The target is the large ribosomal subunit protein uL24 from Malacoplasma, or possibly one domain of it: MQRLKKGDKVRVISGSEKGKEGIILQVFPELNTAQVEGVNVRKRHKKANQENQEGGIVDIAVPLNMSKLALIDNKAKGKTTRIKYGFDKNNKKVRISKISNSEIGSK

The starting binder is a nanobody (VHH): QVQLVESGGGLVQPGGSLRLSCAASGFSLSDYFMIWVRQAPGKGPEWIAYIYGELPENRDDSTKGRFTISRDNAKNTLYLQMTSLKPEDTALYYCARLSIYDGGKVYRGPGTQVTVSS

In silico complex, binder last:
Amino acid sequence: MQRLKKGDKVRVISGSEKGKEGIILQVFPELNTAQVEGVNVRKRHKKANQENQEGGIVDIAVPLNMSKLALIDNKAKGKTTRIKYGFDKNNKKVRISKISNSEIGSK
Amino acid sequence: QVQLVESGGGLVQPGGSLRLSCAASGFSLSDYFMIWVRQAPGKGPEWIAYIYGELPENRDDSTKGRFTISRDNAKNTLYLQMTSLKPEDTALYYCARLSIYDGGKVYRGPGTQVTVSS
């Protein structure tokens, strides 16, 4: 189970983007990186291709290492938290905030 | 169709230099987000550098100033110039094409082994 998932709210905890917050747009588990909305944004010229049918100049959130990201626990007044793993009432493995002891939702 | 093949790895002494190559076929390197990644046994993958459009960027603090990504569009080949190699640089190095617009698909090569003797 991935520590961080698409839709999680995170804060950058190290590097040049430290202190910025945003929603994870996409994770790349094979690379241990994620794109975070509003973080590490660059303007790039993209061409239309098989991957992307629309070209032009766009703002791109360049992926950053997930080790620089900490999960924000909305139930702990927006504090960053570490996670532990547990099981819900249906015996499904879930992420639990160590601060609030609440299940982390990717809503 | 899409294929990436790395070369240039090998055994090197500490302080040495290597240039890794990544030959691409089935697509043009200049059109995509291209990266170099390394992975040592028992470790997670470590993103070193990327190039997209005209601007290369090294994203890894541990190799900053020692490793440089570049591209030769005429040869459709991506490079990683490595200098001042250290034993902790020992890893499998591979290049990858990253899909940043549509769902996170990663195309990678089999990698080339770099071993820095200690």
């Amino acid at each position: 189970m991935q520590r961080l998932k698409k839709g999680d709210k995170v804060r950058v905890i190290s590097g040049s983007e430290k202190g910025k917050e945003g929603i994870i747009l996409q994770v790349f588990p094979e690379l241990n990186t994620a794109q975070v909305e509003g973080v590490n944004v660059r303007k790039r010229h993209k061409k239309a291709n098989q991957e992307n049918q629309e070209g032009g100049i766009v703002d791109i959130a360049v992926p950053l290492n997930m080790s620089k990201l900490a999960l924000i626990d909305n139930k702990a007044k927006g504090k960053t938290t570490r996670i532990k793993y547990g099981f819900d009432k249906n015996n499904k493995k879930v992420r639990i905030s160590k601060i609030s002891n609440s299940e982390i939702g990717s809503k | 169709q899409v294929q990436l093949v790395e070369s240039g790895g090998g055994l090197v002494q500490p302080g040495g230099s290597l240039r890794l190559s990544c030959a691409a076929s089935g697509f043009s390197l200049s059109d995509y987000f291209m990266i170099w990644v390394r992975q040592a046994p028992g470790k997670g993958p470590e993103w070193i550098a990327y190039i997209y459009g005209e601007l290369p960027e090294n994203r890894d603090d541990s190799t900053k100033g020692r490793f440089t990504i570049s591209r030769d569009n005429a040869k459709n080949t991506l490079y990683l110039q490595m200098t001042s190699l250290k034993p902790e640089d020992t890893a499998l190095y591979y290049c990858a094409r990253l899909s940043i617009y549509d769902g996170g698909k990663v195309y990678r090569g089999p990698g080339t082994q770099v071993t820095v003797s200690s």

The site on the target combines a hydrophobic surface (F28, L31, I60, V62 and P63), the polar residues Q26 and Q35, and a basic stretch from R42 to K47. The nanobody meets it with all three CDR loops and part of its framework. Numbering runs sequentially along each chain, with no antibody scheme applied.

All structures and binding effects here come from computation, and none from experiment. Each design makes one change to the binder and is compared with the working design, the best one so far.

## Design 1: position 98

Q: Binder L98, in CDR3, rests against target F28 and L31. What does L to Y at position 98 do?

A: Predicted affinity falls, so leucine stays. The complex cannot be modelled reliably, which leaves no new contacts to read. Tyrosine may be too bulky for this hydrophobic spot.

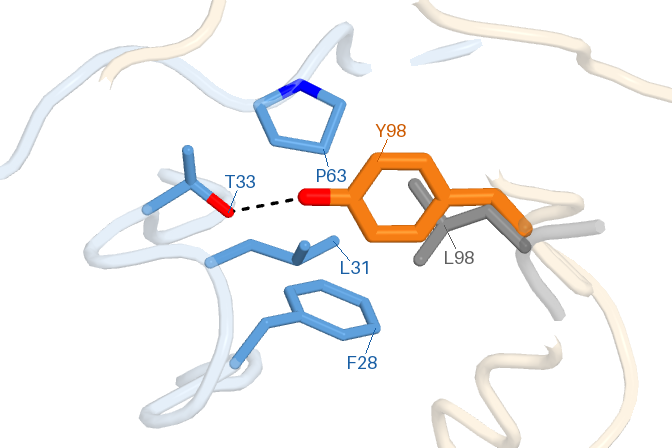
L to Y at position 98, with the old side chain gray, the new one orange, and target F28, L31, T33 and P63 blue. The close-ups each come from a single predicted structure, whose polar contacts are dashed; the text goes by what most predictions agree on, which may be fewer bonds.

## Design 2: position 52

Q: In CDR2, binder Y52 lies against target R44, K46 and I60. How does Y to R at position 52 fare?

A: Computed binding goes down sharply, and the change is dropped. No dependable binding position emerges, but a positive charge beside two basic target residues would probably be repelled.

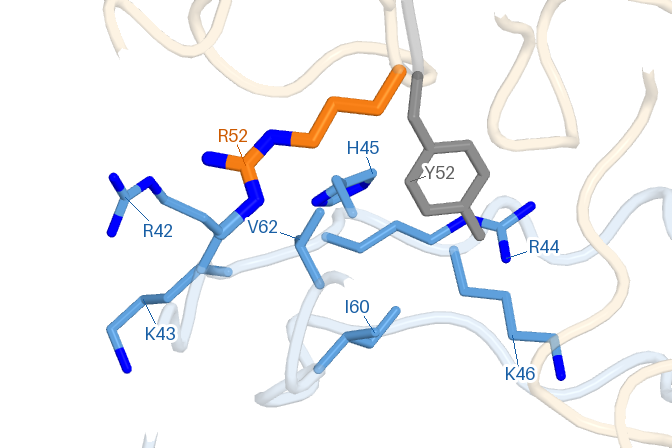
Y to R at position 52, with target residues including R44, K46 and I60.

## Design 3: position 98

Q: What about L to N at position 98, which replaces the leucine touching target F28 and L31 with a polar residue of similar size?

A: This is predicted to be very harmful, and leucine remains. The binder's placement is again uncertain. Asparagine likely makes a poor partner for two oily side chains.

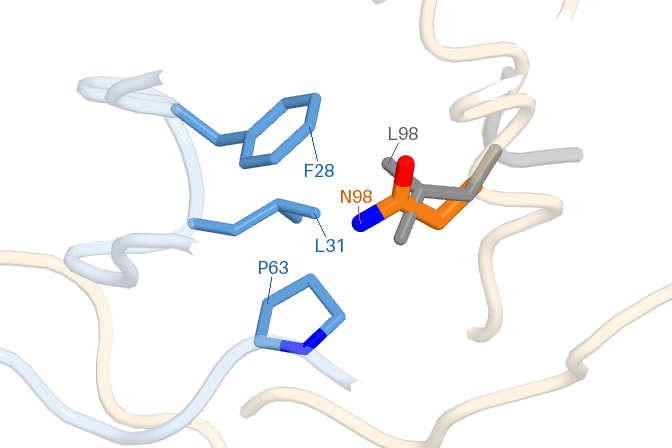
L to N at position 98, beside target F28, L31 and P63.

## Design 4: position 103

Q: The backbone of binder G103, in CDR3, hydrogen bonds to target Q26. What follows from G to D at position 103?

A: Predicted affinity rises, and D103 joins the working design. The aspartate only grazes target Q26. Binder G104 also loses its backbone bond to that glutamine while binder D102 gains one, and binder Y101 now bonds to the backbone of target A61. The benefit probably comes from a resettled loop.

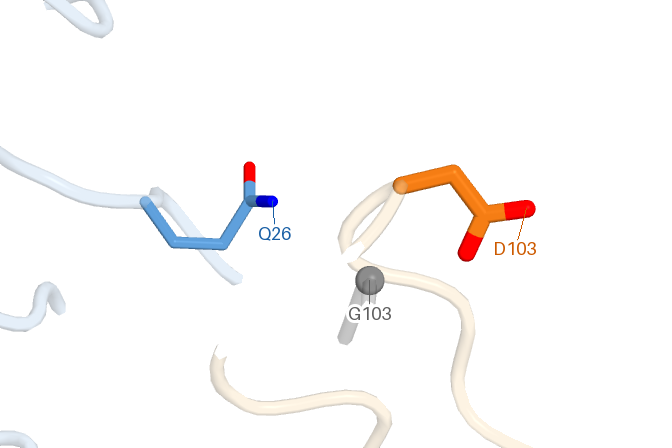
G to D at position 103, near target Q26.

## Design 5: position 100

Q: Binder I100, also in CDR3, touches target Q35 and I60. What is the effect of I to Y at position 100?

A: Predicted binding is reduced, so isoleucine is kept. The tyrosine adds contacts with target F28 and P63 and bonds to the backbone of target A61. Binder Y101, however, loses its own hold on target A61 and I60, suggesting that the new ring displaces a useful neighbor.

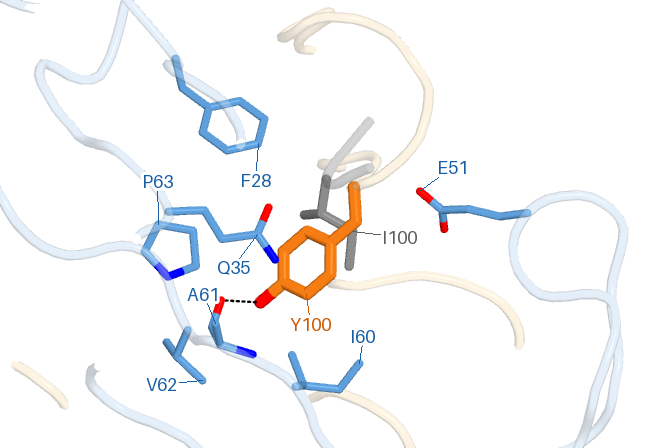
I to Y at position 100, among target F28, Q35, I60, A61 and P63.

## Design 6: position 106

Q: Late in CDR3, binder V106 leans on target E30. Does V to T at position 106 matter?

A: It is expected to reduce affinity and is set aside. Threonine only brushes target F28 and E30. The backbone of binder S99 gains a bond to target Q26, but binder Y101 loses its bond to target A61. The two side chains are similarly shaped, so added polarity is the likely cost.

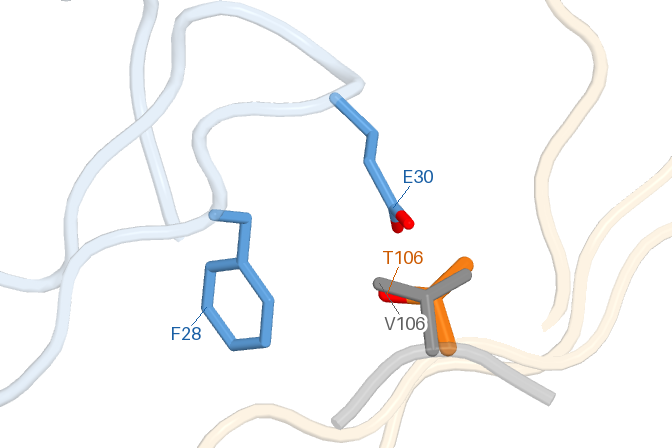
V to T at position 106, beside target F28 and E30.

## Design 7: position 52

Q: Binder Y52 now sits against target R44 and I60. What happens with Y to I at position 52?

A: Computed binding goes down, and tyrosine stays. Isoleucine keeps only target I60, while CDR3 reshuffles its bonds to target Q26 and loses the one to target A61. A flat ring probably lies along the target's arginine better than a short, branched chain.

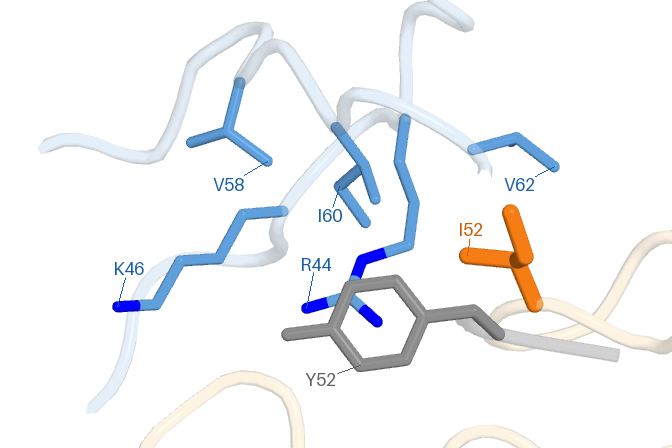
Y to I at position 52, with target R44, K46, V58, I60 and V62.

## Design 8: position 30

Q: Binder S30, in CDR1, has no lasting contact with the target. What does S to P at position 30 do?

A: Predicted binding is improved, and P30 is carried forward. Proline makes no lasting contact either, although elsewhere binder R59 no longer sits near the like charge of target R42. Proline may stiffen CDR1 in a useful shape, but the contacts do not settle the reason.

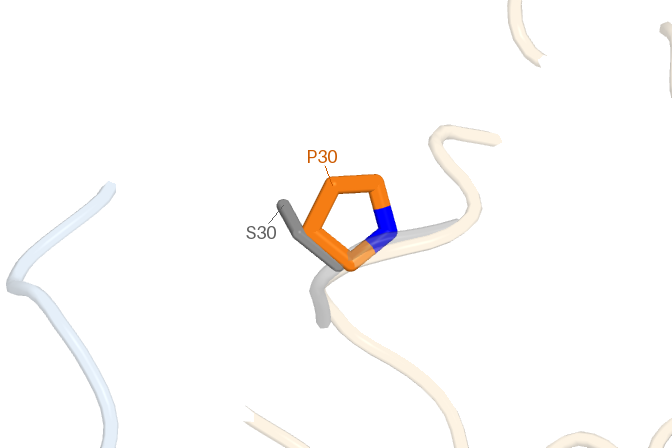
S to P at position 30, with no target residue close enough to draw.

## Design 9: position 103

Q: Binder D103 just grazes target Q26. How does D to N at position 103, which removes the charge, compare?

A: Predicted affinity falls, so aspartate remains. Binder N103, S99 and I100 all form backbone bonds to target Q26, yet binder Y101 loses the contacts it now has with target L25, Q35 and I60. The charge may help hold the loop in a better arrangement.

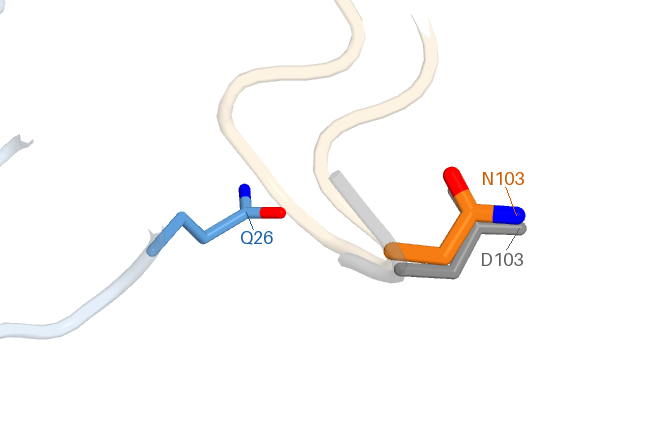
D to N at position 103, near target Q26.

## Design 10: position 104

Q: In CDR3, binder G104 skims target Q26, V27 and F28. What comes of G to P at position 104?

A: The change is predicted to be harmful and is not kept. Proline presses on target Q26 and F28, but binder Y101 lets go of target L25, Q35 and A61. The loop may need a backbone turn that glycine allows.

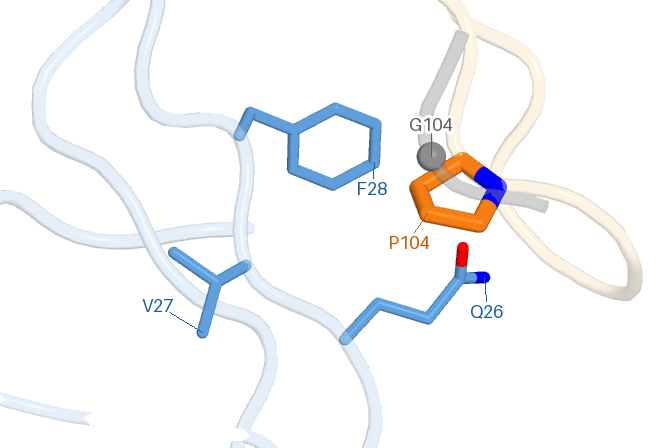
G to P at position 104, beside target Q26, V27 and F28.

## Design 11: position 103

Q: D to E at position 103 keeps the charge and lengthens the side chain of the residue grazing target Q26. What is the result?

A: Computed binding goes down, leaving aspartate in place. Glutamate also hardly reaches target Q26. As with asparagine, binder S99 and I100 gain backbone bonds while binder Y101 loses target L25 and Q35. Length appears to matter along with charge.

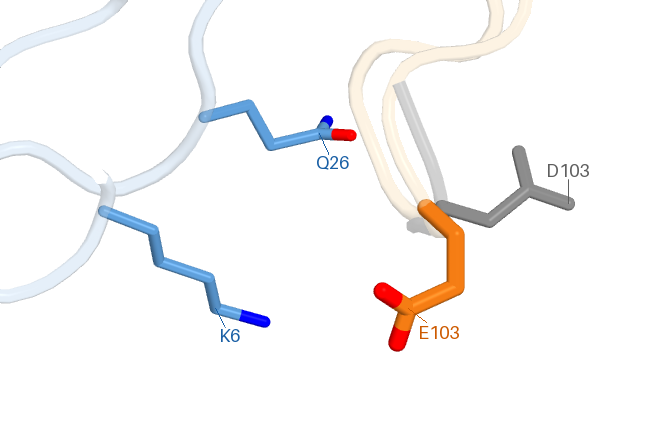
D to E at position 103, with target K6 and Q26.

## Design 12: position 54

Q: Binder E54, in CDR2, touches target H45 and K47 and bonds to the histidine backbone to backbone. What does E to D at position 54 do?

A: It is expected to enhance affinity, and D54 enters the working design. Aspartate gives up target K47 but keeps both interactions with target H45 and adds a side-chain hydrogen bond to its backbone. The shorter chain seems to put the carboxylate at a suitable distance.

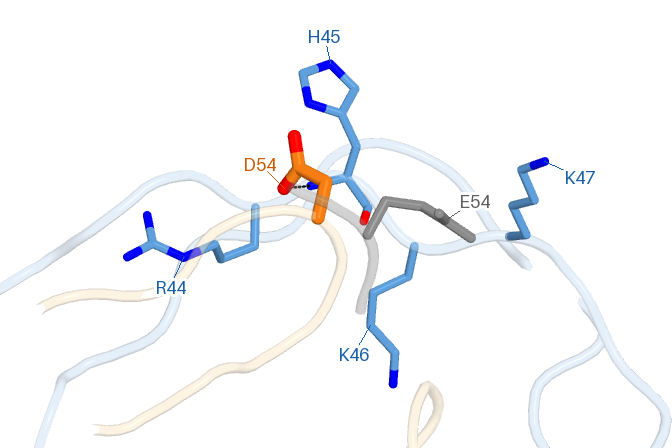
E to D at position 54, along target R44, H45, K46 and K47.

## Design 13: position 104

Q: Binder G104 still lightly touches target Q26, V27 and F28. How does G to E at position 104 fare?

A: Predicted affinity falls steeply, so glycine stays. Glutamate finds no stable partner, and among other shifts, binder D31 and Y52 lose their hydrogen bonds to target K46. Together with the proline result, this suggests that a side chain here disturbs how the binder sits.

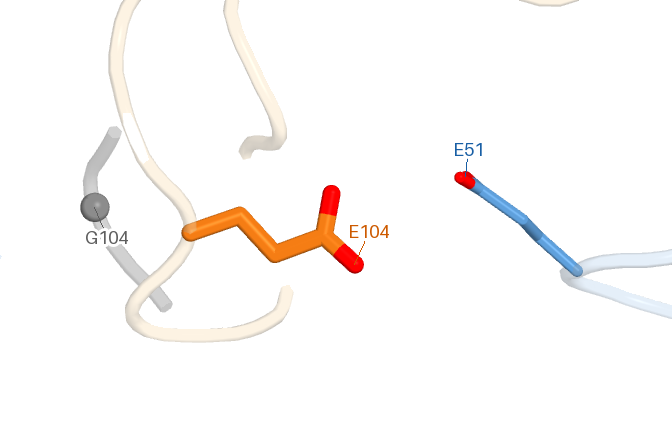
G to E at position 104, with the old binder laid onto the new pose and target E51 drawn.

## Design 14: position 50

Q: Binder Y50, in CDR2, hydrogen bonds to target R44 and rests against both it and target V62. What about Y to R at position 50?

A: Predicted binding is greatly reduced, and tyrosine is retained. The modelled complex is too uncertain to show contacts. As at position 52, arginine likely trades a useful ring for repulsion from the target's basic stretch.

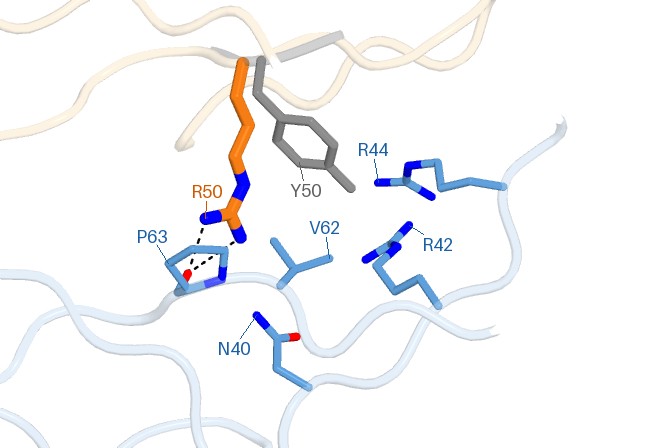
Y to R at position 50, with target N40, R42, R44, V62 and P63.

## Design 15: position 98

Q: L to F at position 98 swaps the leucine on target F28 and L31 for a nonpolar ring. What follows?

A: Computed binding drops a long way, and leucine holds its place. Phenylalanine keeps both contacts and adds target P63, but binder D31 loses its bonds to target K46 and N49, and binder F33 slides from target I60 to V62. The extra bulk may push the binder out of position.

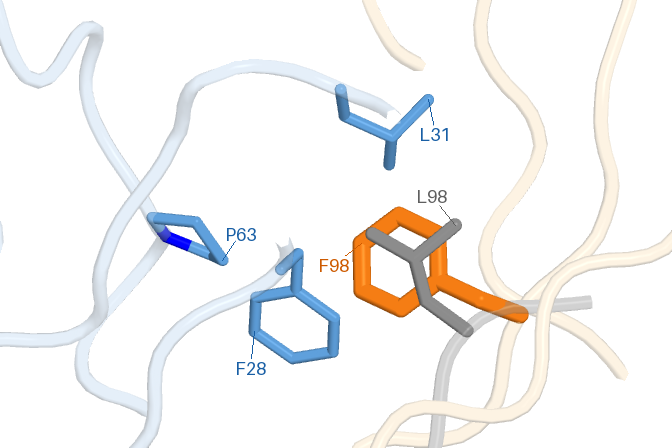
L to F at position 98, against target F28, L31 and P63.

## Design 16: position 54

Q: Binder D54 lies against target H45 and makes two hydrogen bonds to its backbone. What is the effect of D to H at position 54?

A: It is predicted to be strongly harmful, so aspartate stays. Histidine loses both bonds and merely brushes target H45 and K47, and several CDR3 contacts go too. A larger, mostly neutral ring probably cannot stand in for the compact carboxylate.

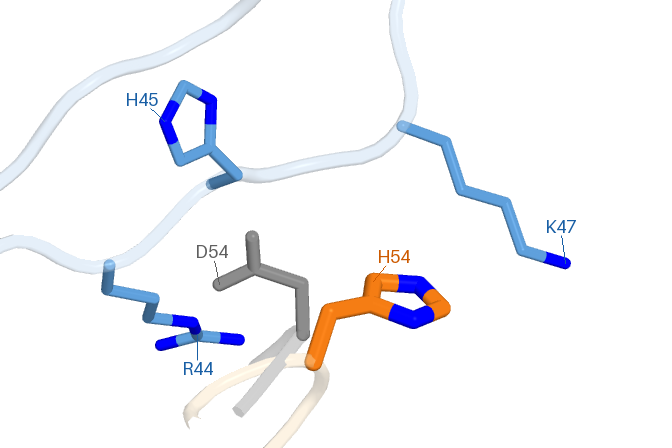
D to H at position 54, near target R44, H45 and K47.

## Design 17: position 103

Q: Binder D103 still has only a glancing contact with target Q26. With binder P30 and D54 in place, what does reverting D to G at position 103 do?

A: Predicted affinity falls sharply, and aspartate is kept. Binder G103 and G104 regain their backbone bonds to target Q26, but binder Y101 loses target L25 and Q35, and binder D31 loses its bond to target K46. This supports the idea that aspartate acts through loop shape.

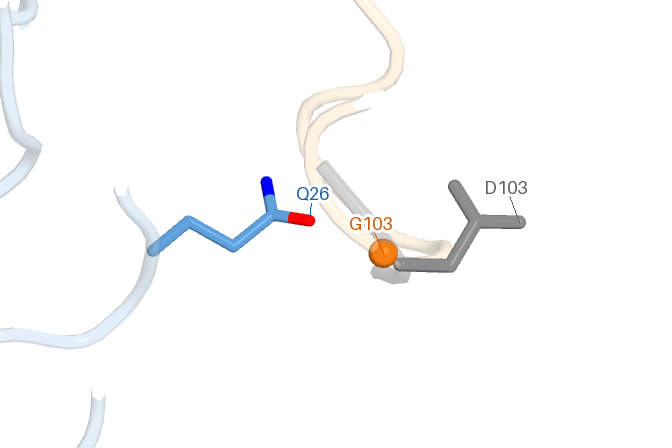
D to G at position 103, near target Q26.

## Design 18: position 101

Q: In CDR3, binder Y101 touches target L25 and I60 and hydrogen bonds to target Q35 and A61. How does Y to W at position 101 compare?

A: Predicted binding is reduced, and tyrosine remains. Tryptophan keeps only target I60, though binder S99 and I100 gain backbone bonds to target Q26. It lacks the hydroxyl that reaches the backbone of target A61, and its larger ring may fit less well.

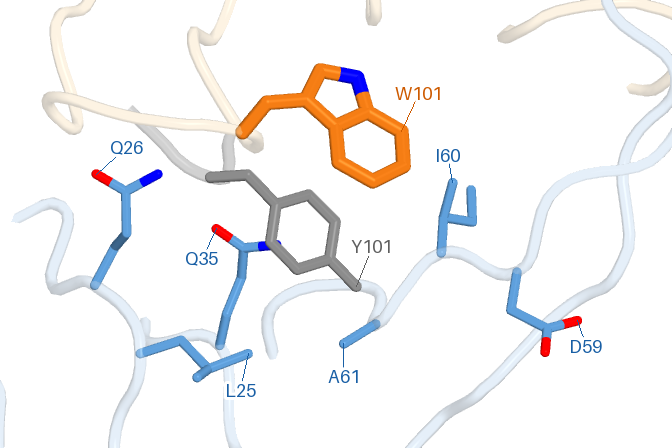
Y to W at position 101, among target L25, Q26, Q35, I60 and A61.

## What this target wants

The best design overall is design 12, carrying S to P at position 30, E to D at position 54 and G to D at position 103: QVQLVESGGGLVQPGGSLRLSCAASGFSLPDYFMIWVRQAPGKGPEWIAYIYGDLPENRDDSTKGRFTISRDNAKNTLYLQMTSLKPEDTALYYCARLSIYDDGKVYRGPGTQVTVSS

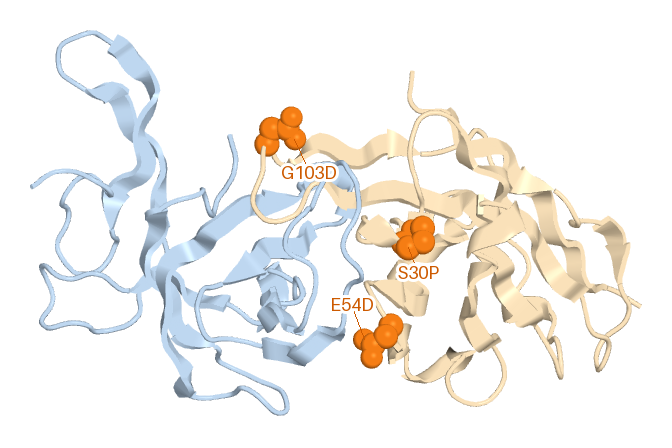
The whole final complex, with the target pale blue, the binder pale orange and the side chains that differ from the start as orange spheres.

Its predicted binding is far better than that of the start, though the modelled interface is only moderately certain.

On the target's hydrophobic surface, the predictions favor nonpolar side chains of modest size: binder L98 on target F28 and L31, with binder I100 and V106 nearby. Larger rings at positions 98 and 100 fare worse, as do polar groups at 98 and 106. Binder F33 and framework residues V37, P45 and W47 also cover this surface, but are untested.

Along the target's basic stretch, the predictions favor tyrosines at binder positions 50 and 52, against target R44, and an aspartate at 54 that reaches the backbone of target H45. Binder E57, also untested, adds salt bridges to target R42 and R44. Arginine at position 50 or 52 is strongly disfavored.

Within the binder's loops, the predictions favor P30, Y101, D103 and G104. Y101 engages the target directly, while the other three probably act through loop shape. Extra contacts alone are a poor guide: changes that add them while loosening Y101 consistently lower predicted affinity.